Designing an antibody against a GAF domain

The binder covers a patch of helix, loops and strand on a GAF domain-containing protein from Pseudomonadota, where hydrophobic side chains lie among polar and charged ones. All structures and binding changes here are computed predictions, not laboratory measurements.

The target sequence: MSTLLCKVMAFQPQEGDFLMIAGVGWKPGYVGHARAGADLESPAGFAFQTRRAVISNHLQAEARFRTPRILADHNVKRAINVVLLVADEPYGVLEVDSPLDGRFTEADLAFMRPLPIS

The starting antibody Fv: VH: EVQLVESGGSVVQPGRALRLSCAASGITSSDIALYWVRQAPGKGLEWLGVIFPVGGLIYYADSVKGRFTISRDNSKNTLYLQMNSLRIEDTAVYYCAKDEIRESPSFGDIGVWGQGTTVTVSS VL: QSVLTQPRSVSGSPGQSVTISCTGTSSDVGDSFYVSWYQQHPGKAPKFMIYDDSNRPSGVPDRFSGSKSGNTASLIISGLQAEDEADYYCSSASPRTALVFGGGTQLTVL

Folding the sequences together gives this model.
Amino acid sequence: MSTLLCKVMAFQPQEGDFLMIAGVGWKPGYVGHARAGADLESPAGFAFQTRRAVISNHLQAEARFRTPRILADHNVKRAINVVLLVADEPYGVLEVDSPLDGRFTEADLAFMRPLPIS
Amino acid sequence: EVQLVESGGSVVQPGRALRLSCAASGITSSDIALYWVRQAPGKGLEWLGVIFPVGGLIYYADSVKGRFTISRDNSKNTLYLQMNSLRIEDTAVYYCAKDEIRESPSFGDIGVWGQGTTVTVSS
Amino acid sequence: QSVLTQPRSVSGSPGQSVTISCTGTSSDVGDSFYVSWYQQHPGKAPKFMIYDDSNRPSGVPDRFSGSKSGNTASLIISGLQAEDEADYYCSSASPRTALVFGGGTQLTVL
Repeated sequence: MSTLLCKVMAFQPQEGDFLMIAGVGWKPGYVGHARAGADLESPAGFAFQTRRAVISNHLQAEARFRTPRILADHNVKRAINVVLLVADEPYGVLEVDSPLDGRFTEADLAFMRPLPIS
Repeated sequence: EVQLVESGGSVVQPGRALRLSCAASGITSSDIALYWVRQAPGKGLEWLGVIFPVGGLIYYADSVKGRFTISRDNSKNTLYLQMNSLRIEDTAVYYCAKDEIRESPSFGDIGVWGQGTTVTVSS
Repeated sequence: QSVLTQPRSVSGSPGQSVTISCTGTSSDVGDSFYVSWYQQHPGKAPKFMIYDDSNRPSGVPDRFSGSKSGNTASLIISGLQAEDEADYYCSSASPRTALVFGGGTQLTVL
């Protein structure tokens, strides 16, 4: 069985941040409740605002971005964040996380297709 | 086709305020970022600030933070730079700019520039 | 603050090639952050020449090319022409400063 975790962070216009609306592999209490910043120092924020994917292969030594506490709580070592577009407008961010050593690459972006609105 | 036209540049004394405008055609909700950049005489390009239309986030260079304010009027399709407490060092040509979304849908690919408006701060 | 370092000036003769470097940190120039290049003639606005390290916008001659290795990006101009005499700037996005320009490089065609 896969050891990957994943989540969808939906941008909340009124609050100006993200809400975790879906996810796999997270402890109870996170989906529907966990939040993240939408500023450029947030990995999700950077991906959302810039439309550039963020590949983080060494989260314990990450100096570019603020690492969300939820990732430390799940021993996540590497992550990848990709903007989700709906009708060419940013909706949120898809994130894939792994607690295992390894390397996400730009080739892995091909498997992180944009999700349709449901 | 997107065009940007800056206006409002003038000669002012130190300590005064000035508001620059950037009239834009073709700016849409799909735009990624809108920029103010200046260039002092004989000097390089200096990024001043950016607004991200989605989410309304605004970032400033440390050199102008607290003195300059970026704002946008979507109804007039206009970007503004409010400059307060002007100093002689603020003398420059001021450009507005935006990302070239046709070539690259990514932040920092600044493909569209206005012609600039000149601000001179002099006693 | 992030700094992109460029040589102050470079020169070449018509028909020759020159390279303009732009060096930063891994958080400015590395794998997740892409470099753009701009040409500026005196009295003119900057012109978008290279994006995402190596791509040319429509209308830019193919004698202009870009590359990146480690923390150094390069603008390569082959077949120099008199009209290439200009100032050249690199830029990169940064999470902590949003955007940064290099100090610029004056190209002289001798």

Antibody residues are marked VH or VL and numbered sequentially along each chain, without an antibody numbering scheme. Unmarked residues belong to the target. Each mutant is made from the current lead, the best design so far, and compared with it.

1. Problem: Does VH V54A+R102P improve predicted recognition of the target? Solution: Yes, predicted recognition improves, and this mutant becomes the current lead. In CDR-H2, VH Val54 rests against Phe48 and Pro90. The smaller alanine keeps only Pro90, while nearby VH Phe52 picks up Thr50. VH position 102, in CDR-H3, makes no stable contact as arginine or proline. Less bulk or a stiffer loop may help, but the two cannot be separated.

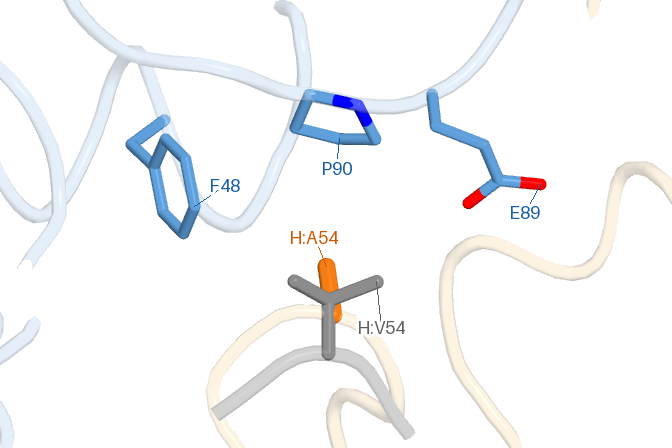
VH V54A beside Phe48, Glu89 and Pro90, with the old side chain gray, the new one orange and target residues blue. The close-ups each come from a single predicted structure, whose polar contacts are dashed; a bond that most other predictions lack is treated as absent in the text.

2. Problem: True or false: with VH F107L + VL F33L, the antibody is predicted to bind less well than the current lead. Solution: True, far less well. In the lead, VH Phe107 of CDR-H3 lies against Thr50 and uses its backbone to hydrogen-bond with Thr50 and Arg52. VL Phe33 of CDR-L1 touches Phe46, Arg64 and Phe65. Leucine is hydrophobic too, but lacks a ring's broad face. The mutant has no reliable bound pose, so the cause remains uncertain.

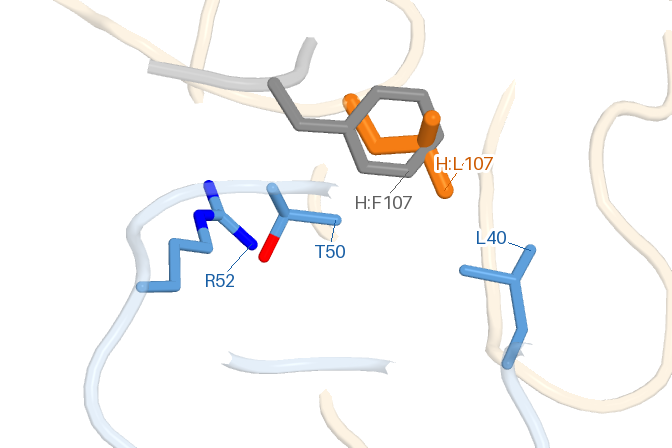
VH F107L with Leu40, Thr50 and Arg52.

3. Problem: True or false: VL F33L+Y34L+P95D changes predicted binding very little. Solution: False; predicted binding deteriorates sharply. Besides VL Phe33, this removes VL Tyr34, which leans on Arg52, and VL Pro95 of CDR-L3, which sits against Glu41, Phe46 and Phe65. The model cannot place the mutant confidently. An aspartate between phenylalanines and a glutamate seems a poor fit, though the lost rings may matter too.

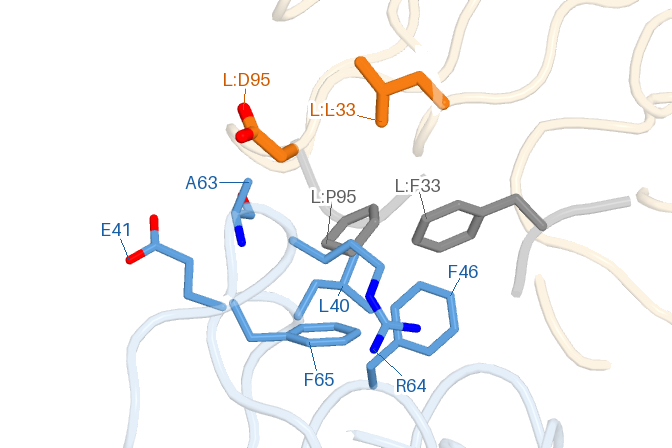
VL P95D and F33L with Leu40, Glu41, Phe46, Ala63, Arg64 and Phe65.

4. Problem: Will VH F52L+Y59F let the antibody engage the target more strongly in the model? Solution: No, much less strongly. In CDR-H2, VH Phe52 covers Leu40, Gln49 and Thr50, while VH Tyr59 touches Leu40 and hydrogen-bonds to its backbone. The changes remove the first residue's ring and the second's hydroxyl. No dependable pose emerges, and either loss could be responsible.

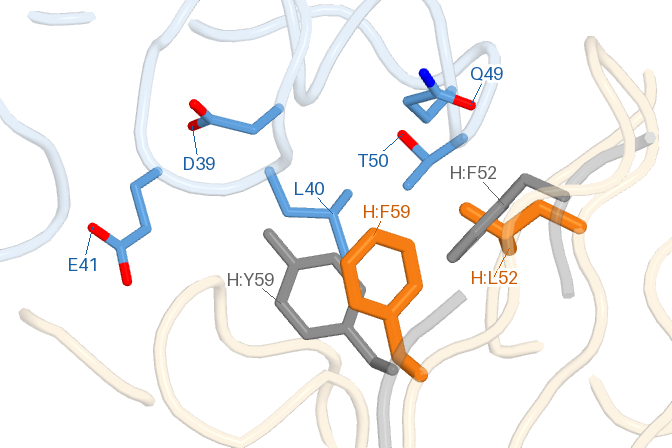
VH F52L and Y59F with Asp39, Leu40, Glu41, Gln49 and Thr50.

5. Problem: Is the VH A54I+S106N mutant predicted to bind more tightly than the current lead? Solution: No, less tightly. VH Ile54 touches Pro90 as alanine does, and VH Asn106 in CDR-H3 touches Arg52 as serine does. VH Ser29 even gains a hydrogen bond to Glu89, so the contacts do not explain the decline. Still, both the valine and isoleucine designs trail the alanine one, hinting that VH position 54 suits a small side chain.

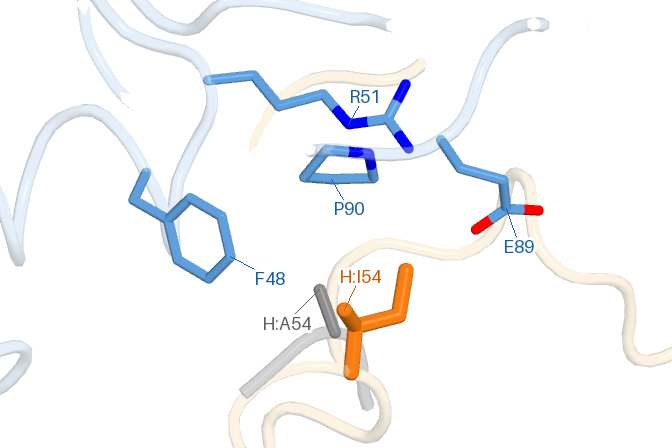
VH A54I with Phe48, Arg51, Glu89 and Pro90.

6. Problem: Does VH Y59M+F107L + VL S94A improve modelled recognition? Solution: No, modelled recognition worsens. VH Met59 still touches Leu40 but loses the hydrogen bond to its backbone. VH Leu107 stays against Thr50 without the backbone bonds to Thr50 and Arg52. VL position 94, in CDR-L3, merely grazes Phe46 before and Leu40 after. VH Phe52 also loses Thr50, and VH Leu57 loses Asp39. Hydrophobicity alone apparently cannot replace the lost geometry and hydrogen bonds.

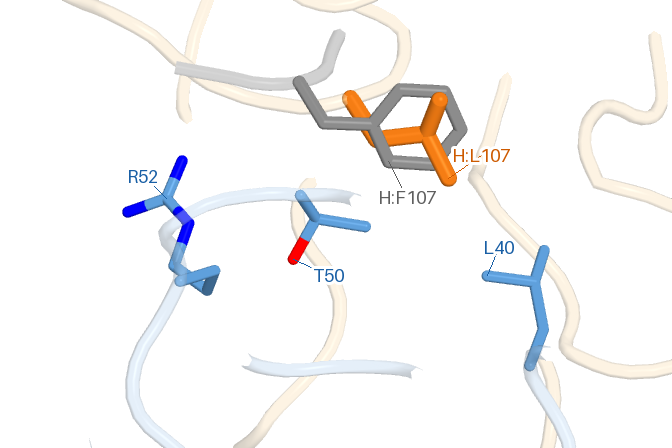
VH F107L with Leu40, Thr50 and Arg52.

7. Problem: True or false: with VH L57V + VL P95V, predicted binding falls below that of the current lead. Solution: True, it is expected to bind less well. VH Leu57 of CDR-H2 spans Asp39, Leu40 and Gln49, whereas the shorter valine reaches only Gln49. VL Val95 keeps Phe65 but loses proline's contacts with Glu41 and Phe46. Both sites remain nonpolar, so reach and shape are the likely issues.

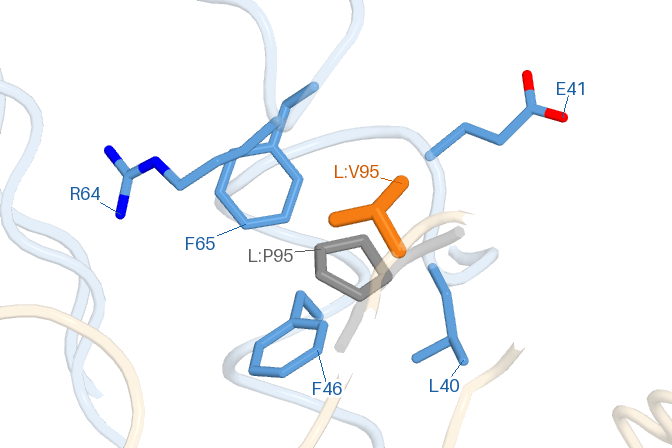
VL P95V with Leu40, Glu41, Phe46, Arg64 and Phe65.

8. Problem: True or false: VH I32P + VL Y34F changes predicted binding very little. Solution: True, and the current lead stays. VL Phe34 meets Arg52 as tyrosine does, suggesting the hydroxyl is dispensable. In CDR-H1, VH Pro32 gives up isoleucine's contacts with Thr50 and Arg51, and VH Phe52 leaves Thr50. Meanwhile, VH Ala54 trades Pro90 for Phe48 and a backbone hydrogen bond to Gln49, and VL Pro95 gains Arg64. Gains and losses may cancel.

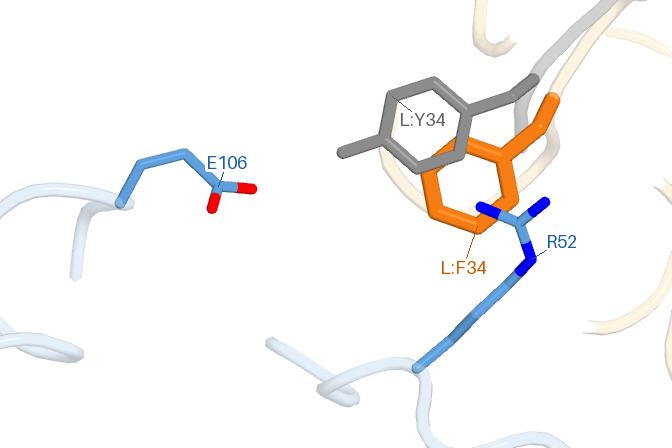
VL Y34F with Arg52 and Glu106.

9. Problem: Will VH D109N + VL R96K strengthen predicted engagement? Solution: Yes, greatly, and both changes enter the current lead. In CDR-H3, VH Asp109 forms a salt bridge with Arg52, while the neutral asparagine has no lasting contact. In CDR-L3, VL Arg96 no longer holds Glu41 as it did in the starting design, but lysine settles against it. The pose shifts: VH Ile101 and Pro102 now hydrogen-bond to Arg52 through their backbones, while VH Ile32 leaves Arg51, VH Ser106 stops resting on Arg52, and VH Phe107 loses its backbone bond with Thr50. Giving up the salt bridge may let Arg52 find a better seat, though neither change is tested alone.

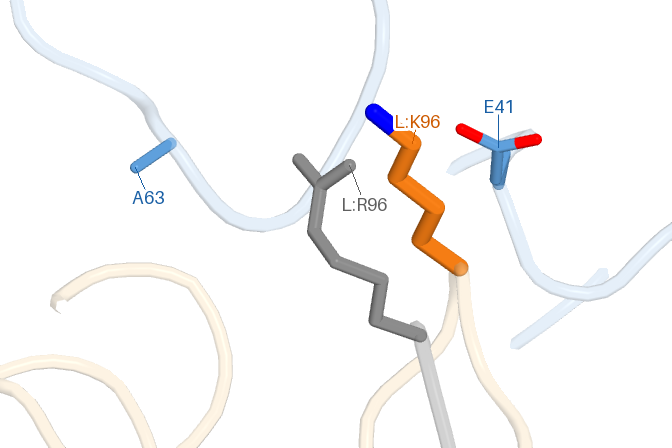
VL R96K with Glu41 and Ala63.

10. Problem: Is the VH I32M+F52K mutant predicted to bind more tightly than the current lead? Solution: No, far less tightly. VH Ile32 touches Thr50 and Arg52, but methionine finds no steady partner. VH Lys52 hydrogen-bonds to the backbone of Gln49 and gives up the ring's packing against Leu40, Gln49 and Thr50. The antibody adopts a different pose. A flexible, charged side chain is probably a poor cover for Leu40.

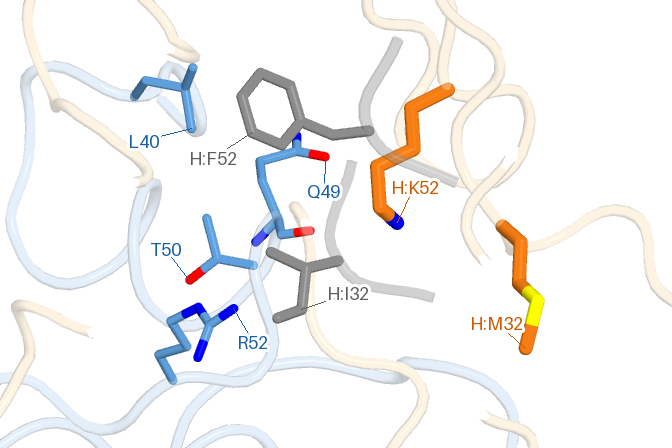
VH F52K and I32M with Leu40, Gln49, Thr50 and Arg52.

11. Problem: Does VH P53L+I110L + VL D53N improve predicted recognition? Solution: Yes, it does, and this mutant becomes the current lead. These positions, in CDR-H2, CDR-H3 and CDR-L2 respectively, make no stable target contact before or after. Elsewhere, VH Ser29 gains a backbone hydrogen bond to Arg51, VH Ile32 regains Arg51, and VH Ala54 moves from Gln49 to Phe48. VH Phe52 loses Thr50, and VH Gly55 loses a backbone bond to Gln49. The benefit is presumably indirect, perhaps through loop shape.

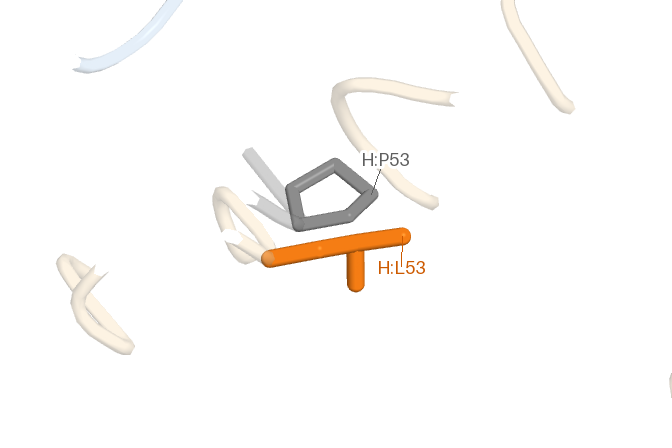
VH P53L, with no target residue close enough to be drawn.

12. Problem: True or false: with VH F107I + VL P95D, the antibody is expected to bind less well than the current lead. Solution: True, by a wide margin. VH Phe107 now spans Leu40, Phe46 and Thr50, whereas isoleucine touches Thr50 and Arg52. VL Pro95 nestles among Leu40, Glu41, Phe46, Arg64 and Phe65, but aspartate holds none of them, and VL Ser32 and Phe33 lose Arg64. New contacts, including a salt bridge from VH Asp99 to Arg52, do not compensate. Uncovering Leu40 and Phe46 is a plausible cause.

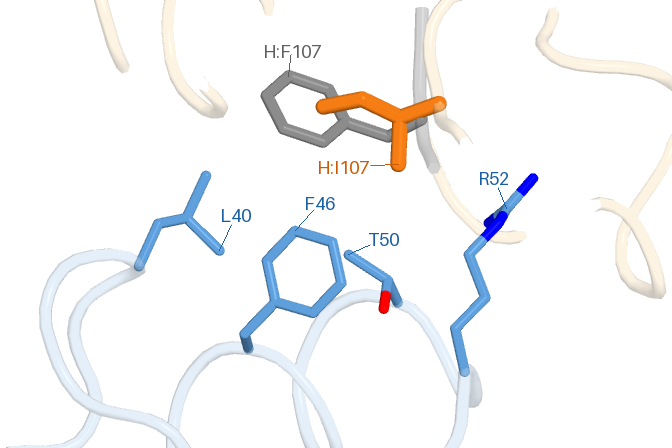
VH F107I with Leu40, Phe46, Thr50 and Arg52.

13. Problem: True or false: VH P102W+F107L + VL K96N changes predicted binding very little. Solution: False; predicted binding deteriorates severely. The changes put a bulky tryptophan where the VH Pro102 backbone binds Arg52, remove the VH Phe107 ring, and take away the charge behind VL Lys96's salt bridge with Glu41. No trustworthy pose results, and any of these could contribute.

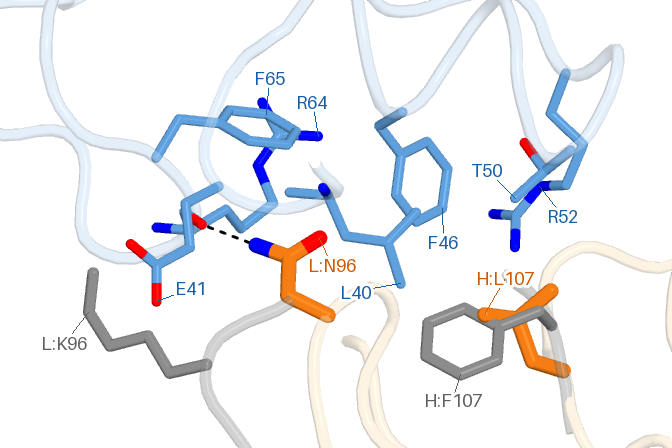
VH F107L and VL K96N with Leu40, Glu41, Phe46, Thr50, Arg52, Arg64 and Phe65.

14. Problem: Will VH F52T+P102M let the antibody engage the target more strongly in the model? Solution: No, much less strongly. VH Thr52 touches and hydrogen-bonds to Gln49 but loses phenylalanine's contact with Leu40. VH Met102 only brushes Arg52, without proline's backbone bond. Methionine also has a backbone carbonyl, so proline's role may be to hold that group in position.

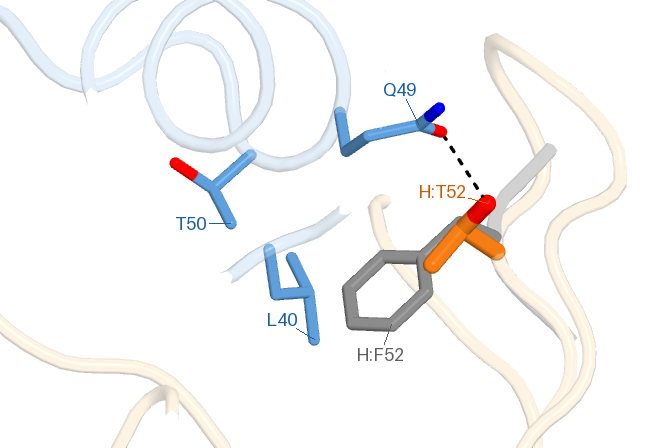
VH F52T with Leu40, Gln49 and Thr50.

The best design overall is mutant 11, carrying VH P53L+V54A+R102P+D109N+I110L and VL D53N+R96K. It is predicted to bind far better than the starting antibody, with a confidently modelled interface.

The final sequence: VH: EVQLVESGGSVVQPGRALRLSCAASGITSSDIALYWVRQAPGKGLEWLGVIFLAGGLIYYADSVKGRFTISRDNSKNTLYLQMNSLRIEDTAVYYCAKDEIPESPSFGNLGVWGQGTTVTVSS VL: QSVLTQPRSVSGSPGQSVTISCTGTSSDVGDSFYVSWYQQHPGKAPKFMIYDNSNRPSGVPDRFSGSKSGNTASLIISGLQAEDEADYYCSSASPKTALVFGGGTQLTVL

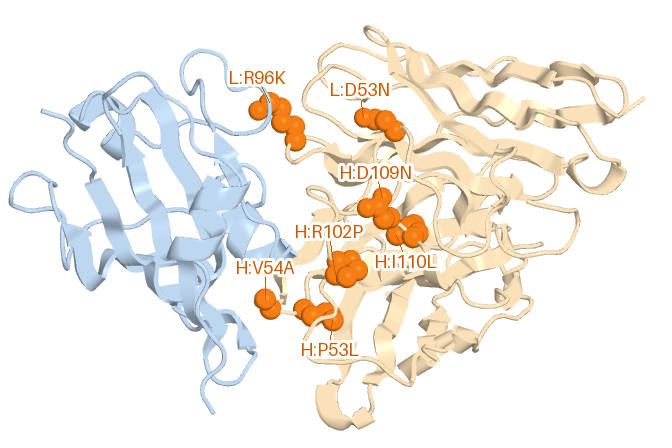
The final complex, with the target pale blue, the antibody pale orange and side chains that differ from the start as orange spheres.

What does this target want from a binder? The predictions favor shaped, hydrophobic cover around Leu40 and Phe46: aromatic rings at VH 52 and 107, proline at VL 95, leucine at VH 57, and a VH 59 tyrosine that hydrogen-bonds to the Leu40 backbone. Around that core, they favor a small VH 54 beside Phe48 and Pro90, a VL 33 ring against Arg64, and a VL 96 lysine for Glu41. Arg52 appears best served by the CDR-H3 backbone, with proline at VH 102 and neutral asparagine at VH 109.

The predictions argue against replacing those rings with aliphatic or polar side chains, shortening VH 57, or putting an acid at VL 95. An added hydrogen bond or salt bridge does not rescue the mutants that lose core packing. Since every mutant combines changes, these preferences are inferences about individual positions.